# Side-chain changes in a minibinder against a WG repeat-containing protein

This site posed a problem of mixed chemistry: nonpolar side chains on the target's strands lay among loops rich in charged and polar groups. A binder had to cover the former while leaving the latter with partners or access to water. The target was a WG repeat-containing protein from Bacteroidota, possibly a single domain of it, and the binder was a 78-residue miniprotein.

Target sequence: MTDTFRNHAVVLKDQDFVVIDRKEMVLYQVFKYDNGPDFSVDGLFRIVKDGKIGYADAKTYAVVIQPGFDCAFPFENGLARVSNNCKTEKQGEHSIWTSDDWKTIDKSGKIIQ

Starting binder: QFLFSKFRLPKTTLEDYKNLPGYELIPLDETEEEEDEDGRPVTVHLYELKNKKTGQRYDVYHLKYEGEDTEAVFLPLN

The predicted pose of the binder on its target:
């Protein structure tokens, strides 16, 4: 384990939280929830790249599950619900994700169904 | 090892963190004197970013590099 400031940093850029490397290259955005950065559950946090959602390791910032989902929930007990065919629907004051094609993945990104 | 050297971030300030809706930026009255990888003095001020509704907290480090206008604001997630 190393200090978080030696290889990666999380910084606020234009209202989004981004992870940068030692060359100051932006690697991905942190998924934004309630105007703040996503936080880790089961050692993984959600990330965004090119409008798709994936997951990164909270200790190393390494991408564990490549961004590719349209919708992806936080992990819970080692499993997460994800979809490549979903939409955001407004429900009163909040939005929800809807899809007729949800899948369950483990922490390596393997579909469990 | 040491803090990032000559960090050239997109413009980010403590004011940007203070303006996050639903969050409070709390100074911890802690200051540390450190060096970057090139041996340049860096003053580190510690803050806490707190979600007012949930109580979720994040550490925020404000780095001021000696003799420069450049600053860096970091928020580790671990």
């Amino acid at each position: 384990m190393t200090d978080t400031f030696r290889n990666h940093a999380v910084v606020l850029k234009d209202q989004d939280f981004v992870v940068i490397d030692r060359k100051e290259m932006v690697l991905y955005q942190v998924f934004k929830y309630d105007n703040g950065p996503d936080f880790s559950v089961d050692g993984l946090f959600r990330i965004v790249k090119d409008g798709k959602i994936g997951y990164a390791d909270a200790k190393t910032y390494a991408v564990v599950i490549q961004p590719g989902f349209d919708c992806a929930f936080p992990f819970e007990n080692g499993l997460a619900r994800v979809s490549n065919n979903c939409k955001t629907e407004k429900q009163g004051e909040h939005s929800i994700w809807t899809s007729d094609d949800w899948k369950t993945i483990d922490k390596s990104g393997k579909i469990i169904q | 090892q040491f803090l990032f050297s000559k960090f050239r971030l997109p413009k980010t300030t403590l004011e940007d963190y203070k303006n996050l809706p639903g969050y409070e930026l709390i100074p911890l009255d802690e200051t540390e004197e450190e060096e970057d990888e090139d041996g340049r003095p860096v003053t580190v001020h510690l803050y806490e970013l707190k979600n007012k509704k949930t109580g979720q907290r994040y550490d925020v480090y404000h780095l001021k590099y000696e003799g420069e206008d450049t600053e860096a604001v970091f928020l580790p997630l671990n």

All structures and effects described here are unverified predictions from a structural model, not measurements. Each step was compared with the parent sequence, meaning the best design up to that point. Target residues are labelled as such, and all others belong to the binder.

## Step 1

The substitutions p.Tyr58Ser/p.Phe74Val were predicted to leave binding about the same, and were not kept. In strand 4, Tyr58 had rested on target Pro37 and hydrogen-bonded to its backbone, whereas the short serine made no lasting contact. In strand 5, Phe74 had covered target Phe5, Ala9 and Val11, while valine reached only Ala9. Neither ring appeared indispensable.

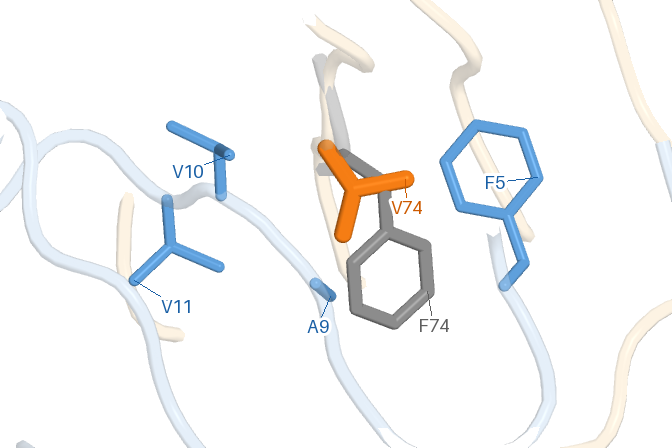
Close-up of p.Phe74Val with target Phe5, Ala9, Val10 and Val11, showing the old side chain in gray, the new one in orange and target residues in blue. Here and below, any dashes link polar atoms that lie close in one sampled model; the discussion ignores those that don't recur across predictions.

## Step 2

With p.Pro10Arg/p.Lys11His, predicted affinity held steady and the parent sequence stayed. Neither loop position had engaged the target consistently. Arg10 still did not, and His11 only grazed target Leu12, so there was probably little to gain or lose.

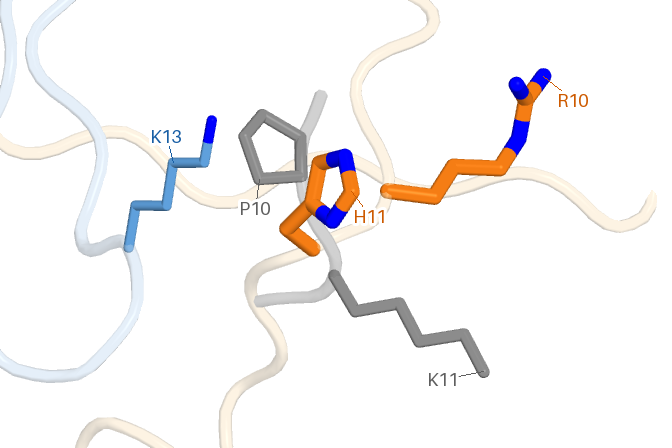
The p.Pro10Arg/p.Lys11His substitutions beside target Lys13.

## Step 3

The combination p.Phe2Gly/p.Phe7Ile/p.Glu37Gln was expected neither to help nor to hurt, and was set aside. All three positions lay in loops. Phe2 had brushed target Phe5 and Arg6, whereas glycine formed a backbone hydrogen bond to target Arg22. Phe7 had lain against target Ala9, Ile20 and Glu24, but isoleucine only skimmed Glu24. Gln37 replaced the salt bridge to target Arg22 with a hydrogen bond, suggesting that a neutral acceptor could serve there.

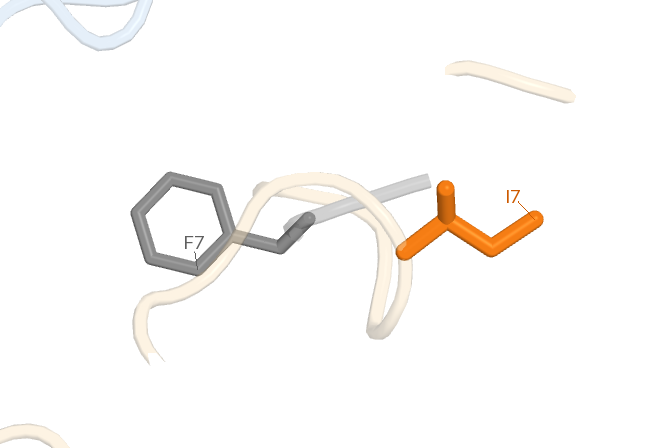
View of p.Phe7Ile with the old binder overlaid on the new pose and no target residue near enough to draw.

## Step 4

For p.Lys11Gln/p.Phe74Ile, the model predicted essentially unchanged binding, so the parent sequence remained. Loop position 11 stayed clear of the target. Ile74 kept the strand's contacts with target Phe5 and Ala9 but lost Val11. As in step 1, a β-branched hydrophobic residue, well suited to a strand, seemed an adequate replacement for the ring.

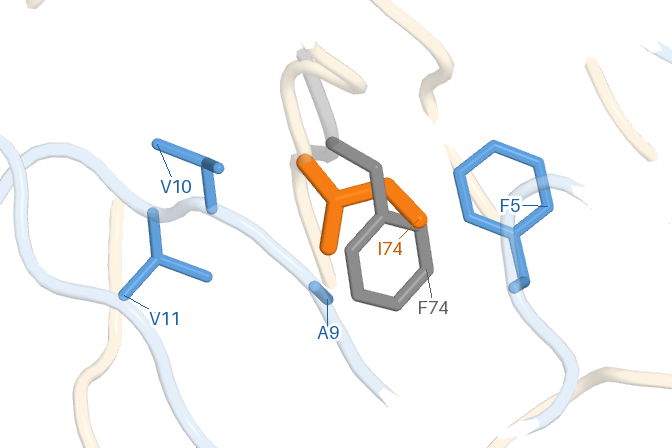
The p.Phe74Ile substitution with target Phe5, Ala9, Val10 and Val11.

## Step 5

The p.Phe4Tyr/p.Arg8Glu/p.Tyr58Phe variant was expected to be a weaker binder and was dropped. Phe4, in the N-terminal loop, had nestled against target Arg6 through Ala9 and Arg22, but tyrosine lay against target Phe5 instead. Glu8 kept the backbone hydrogen bond to target Glu24, though it brought like charges near each other. Phe58 still touched target Pro37 but lacked the hydroxyl for a hydrogen bond. The salt bridge from Glu37 to target Arg22 also disappeared. Charge repulsion or a rearranged loop may have contributed, but no substitution was isolated.

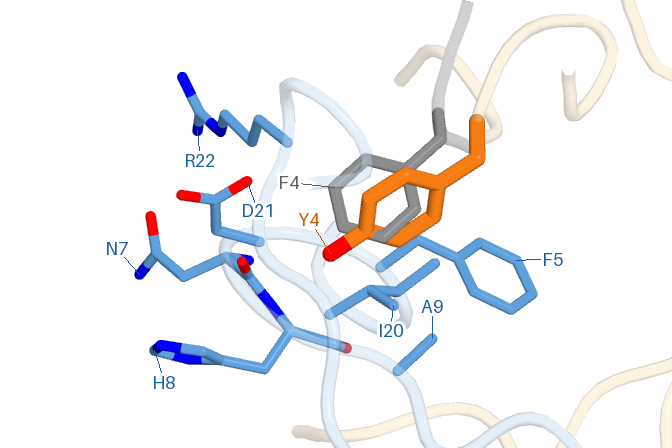
Position 4 in p.Phe4Tyr, among target Phe5, Asn7, His8, Ala9, Ile20, Asp21 and Arg22.

## Step 6

Introducing p.Glu37Lys/p.Asn51Gln/p.Val73Leu was predicted to impair binding, and the parent sequence stood. Lys37 lost the salt bridge to target Arg22 and made no stable contact. In strand 3, the longer Gln51 gave up asparagine's hydrogen bond to target Asp34 and only brushed that loop. Position 73, in strand 5, touched target Val10 and Val11 lightly both before and after. Since Gln37 had been tolerated, a positive charge near the arginine was a plausible, though unproven, cause.

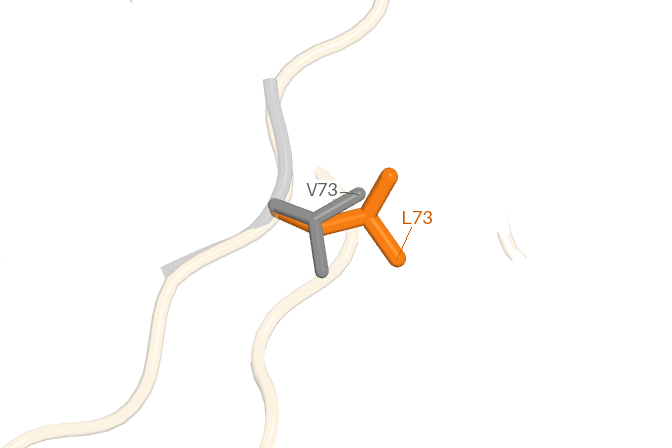
Close-up of p.Val73Leu, with no target residue within drawing distance.

## Step 7

Predicted affinity hardly moved with p.Phe7Tyr/p.Arg8Phe, which was not carried forward. Tyr7 lost the loop's contacts with target Ala9, Ile20 and Glu24. Phe8 leaned on target Lys23 in place of the earlier backbone hydrogen bond to Glu24. Thr12 released target Leu12 while Asp16 met it, so the region may simply have traded one set of contacts for another.

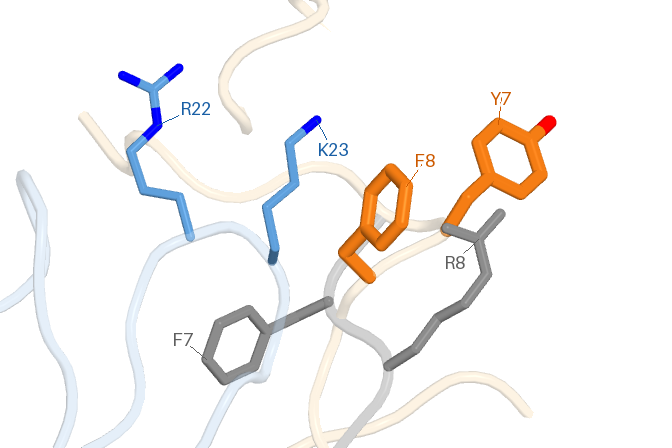
The p.Phe7Tyr/p.Arg8Phe pair near target Arg22 and Lys23, with the old binder overlaid on the new pose.

## Step 8

The pair p.Phe4Ile/p.Lys6Gln was expected to bind about as well as the parent sequence, which was retained. Of the phenylalanine's broad set of neighbours, the smaller Ile4 kept only target Arg22. Further along the loop, Lys6 had grazed target Glu24, and glutamine grazed Arg22 through Glu24. The contacts did not explain why losing the ring cost so little.

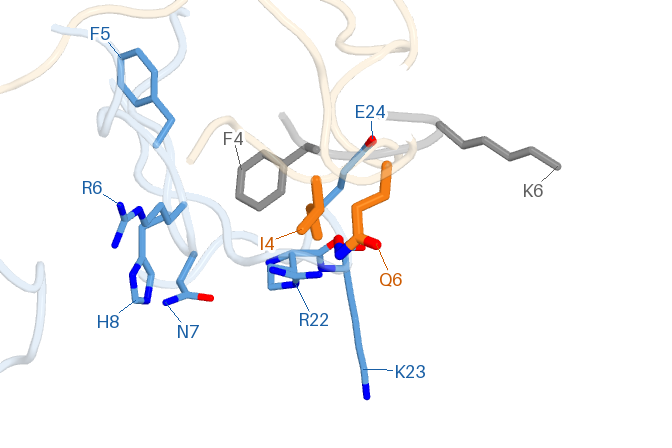
The p.Phe4Ile/p.Lys6Gln pair with target Phe5 through His8 and Arg22 through Glu24.

## Step 9

After p.Leu9Tyr/p.Leu77Phe, predicted binding was much as before, and neither substitution was kept. Tyr9 preserved the loop's contacts with target Val11 and Ile20 and added Lys13. Near the C-terminus, Leu77 had sat among target Val10, Val30, Pro37 and Phe45, with a backbone hydrogen bond to target Tyr61. Phenylalanine lost these and met target Ser40 and Ala58, perhaps because a rigid ring fitted the hollow less readily. New hydrogen bonds from Ser5 to target Phe5 and Arg22 may have compensated.

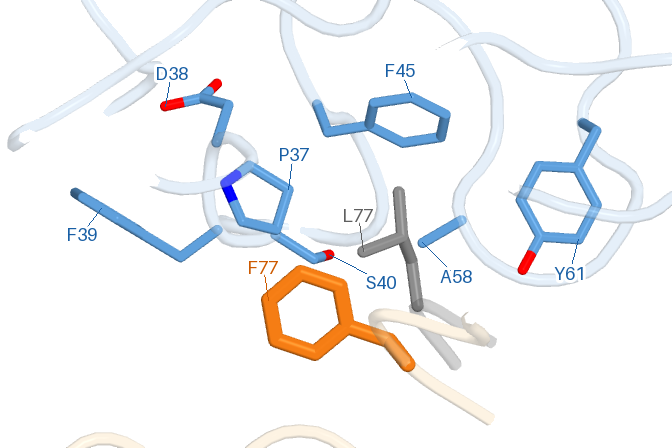
The p.Leu77Phe substitution with target Pro37 through Ser40, Phe45, Ala58 and Tyr61.

## Step 10

The p.Leu3His/p.Gln56Arg/p.Tyr58Phe variant was predicted to bind better and became the parent sequence. Loop position 3 moved from target Phe5 to Arg6. In strand 4, Arg56 lay against target Phe39 as glutamine had, now offering a cation to the ring. Phe58 lost the hydrogen bond to target Pro37 but covered both Pro37 and Phe39, and Tyr23 gained a hydrogen bond to the backbone of target Tyr33. Closer packing around target Phe39 was a possible explanation. However, Phe58 had also been present in step 5 and could not be credited alone.

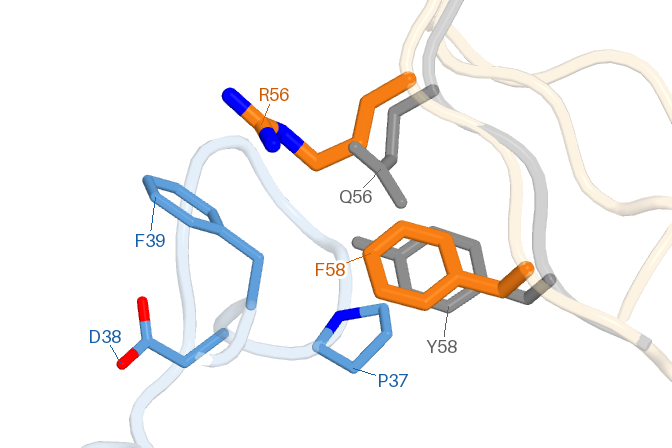
The p.Gln56Arg/p.Tyr58Phe substitutions beside target Pro37, Asp38 and Phe39.

## Step 11

With p.Lys11Gly/p.Glu66Asp/p.Phe74Pro, predicted affinity fell sharply, and the set was discarded. Loop positions 11 and 66 had no persistent target contact in either form. Pro74 touched target Phe5 but lost Ala9 and Val11. Because valine and isoleucine had been tolerated there, reduced size seemed an insufficient explanation. Proline lacks a backbone NH and may have distorted strand 5 beside Leu75, which paired with the backbone of target Val10. Added flexibility from Gly11 could also have contributed.

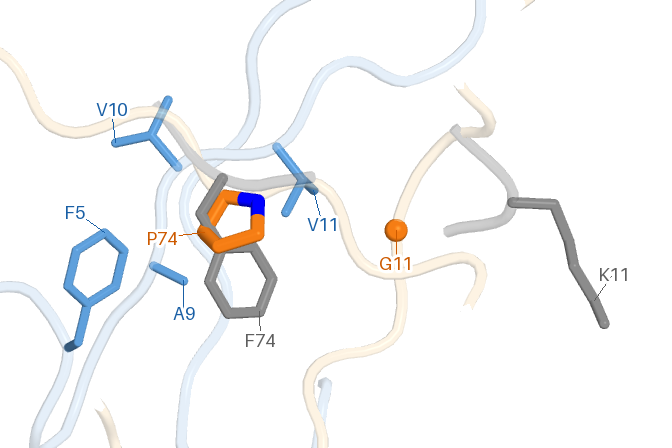
View of p.Lys11Gly/p.Phe74Pro with target Phe5, Ala9, Val10 and Val11.

## Step 12

The substitutions p.Tyr23Val/p.Pro76Val made no clear difference to predicted binding and were left behind. In strand 1, Tyr23 had hydrogen-bonded to the backbone of target Tyr33, Asp34 and Gly36, whereas nonpolar valine only skimmed Asn35 and Gly36. Asn51 also let go of target Asp34. Val76, in strand 5, touched target Phe5 as proline had. New contacts with target Met1 and Gln15 may have offset the losses.

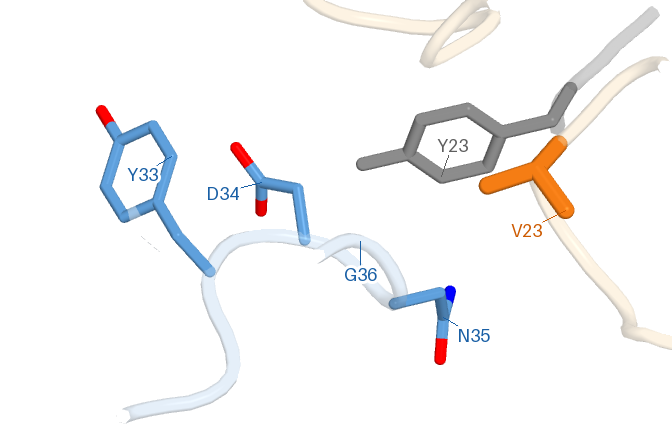
The p.Tyr23Val substitution beside target Tyr33, Asp34, Asn35 and Gly36.

## Step 13

The p.Tyr23Asn/p.Tyr61Glu variant was expected to be neither a stronger nor a weaker binder, so the parent sequence continued. Asn23 replaced tyrosine's network with a hydrogen bond to the backbone of target Asn35. In strand 4, the binder's Tyr61 had rested on target Met1 and Phe5, while glutamate formed a salt bridge with target Arg6. The binder also shifted on the target, suggesting an alternative fit of similar quality.

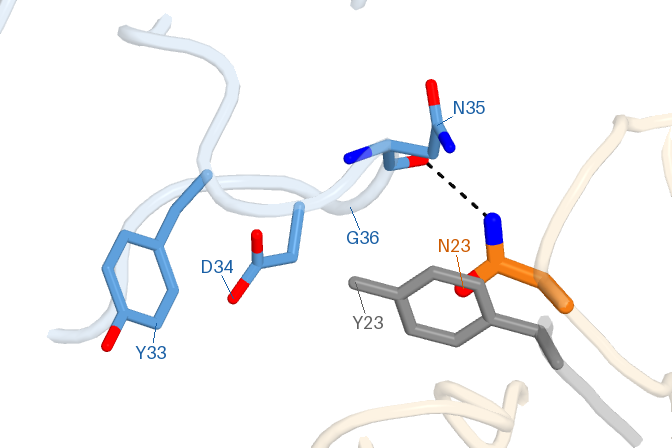
Position 23 in p.Tyr23Asn, next to the target loop from Tyr33 to Gly36.

## Step 14

The pair p.Glu68Asp/p.Leu77Met was predicted to improve binding and was adopted into the parent sequence. Loop position 68 stayed out of contact. Met77 retained leucine's packing against target Val10, Val30, Phe45 and Tyr61, along with the backbone hydrogen bond to the last of these, and also reached target Ala58. A flexible, unbranched chain may have followed this hydrophobic hollow better than leucine or phenylalanine, although an indirect effect of Asp68 was not excluded.

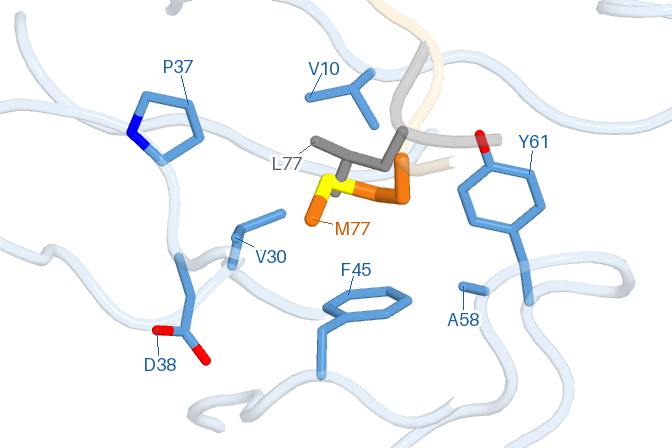
The p.Leu77Met substitution among target Val10, Val30, Pro37, Asp38, Phe45, Ala58 and Tyr61.

## Step 15

Predicted affinity rose with p.Asp59Pro/p.Pro76Ser, and both substitutions were carried forward. Position 59, in strand 4, had no regular target contact before or after. Pro76 had pressed against target Thr4 and Phe5, whereas serine only brushed them and target Tyr61. Elsewhere, Tyr23 and Leu49 gained packing on target Pro37, while Met77 lost target Val10. The substituted residues' own contacts did not explain the gain, which may have reflected a backbone adjustment.

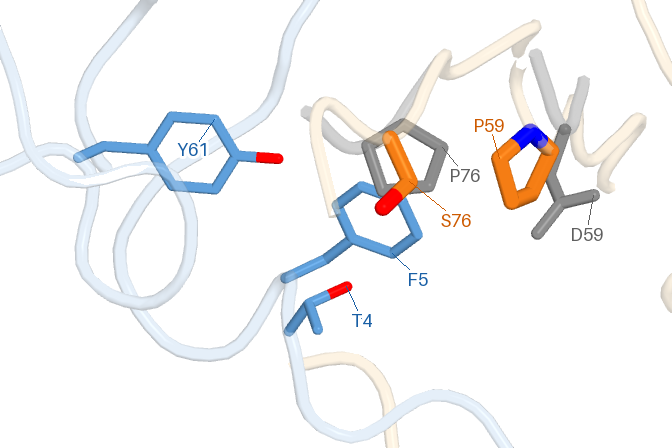
Close-up of p.Asp59Pro/p.Pro76Ser with target Thr4, Phe5 and Tyr61.

## Step 16

With p.Phe4Trp/p.Glu34Ile, predicted binding stayed about level, and the parent sequence was kept. Trp4 occupied the same patch as phenylalanine, formed by target His8, Ala9 and Ile20 through Arg22, and added a hydrogen bond to the backbone of target Phe5. In strand 2, Glu34 had grazed target Met1 and Thr2, while isoleucine settled against Thr2. Phe2 lost its contact with target Phe5, which may have cancelled these additions.

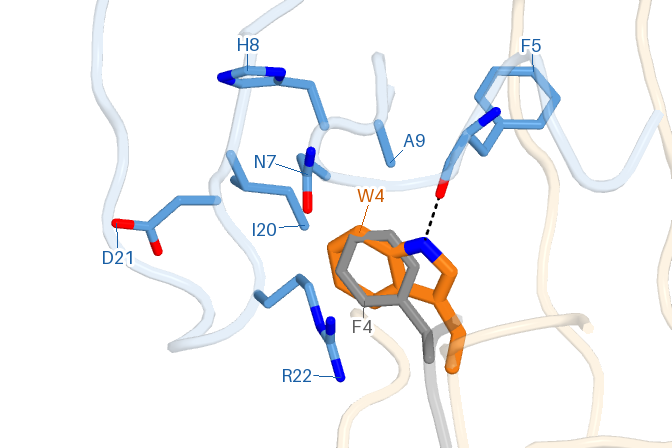
The p.Phe4Trp substitution with target Phe5, Asn7, His8, Ala9, Ile20, Asp21 and Arg22.

## The final design and what the target favored

The best design came from step 15 and was predicted to bind far better than the starting binder. It carried p.Leu3His/p.Gln56Arg/p.Tyr58Phe/p.Asp59Pro/p.Glu68Asp/p.Pro76Ser/p.Leu77Met.

Final binder: QFHFSKFRLPKTTLEDYKNLPGYELIPLDETEEEEDEDGRPVTVHLYELKNKKTGRRFPVYHLKYEGDDTEAVFLSMN

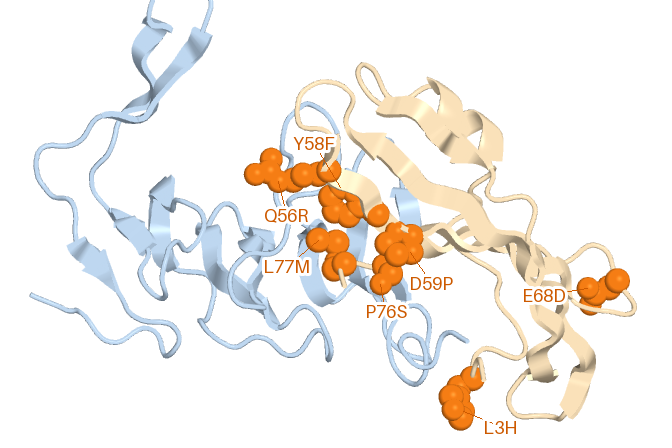
The whole final complex, with the target in pale blue, the binder in pale orange and side chains that differ from the start as orange spheres.

The predictions favored a hydrophobic anchor built around strand 5. This comprised a nonpolar residue at 74 against target Phe5 and Ala9, backbone pairing between Leu75 and target Val10, and a flexible methionine at 77 among target Val30, Phe45, Ala58 and Tyr61. They also favored covering target Pro37 and Phe39, as Leu49, Arg56 and Phe58 did together, with Tyr17 and Leu20 covering target Leu12 and Phe17.

Around this core, the model favored phenylalanine or tryptophan at 4, though isoleucine was tolerated, and an acid or neutral amide at 37 facing target Arg22. Tyr23 and Asn51 supplied hydrogen bonds around target Asp34, but these appeared replaceable.

The clearest thing to avoid was proline at 74, although the proline at 59 came with a predicted gain. Lysine at 37, glutamine at 51, tyrosine at 4 and glutamate at 8 also appeared only in designs with weaker predicted binding. Because every substitution came with others, these preferences remained inferences from combinations.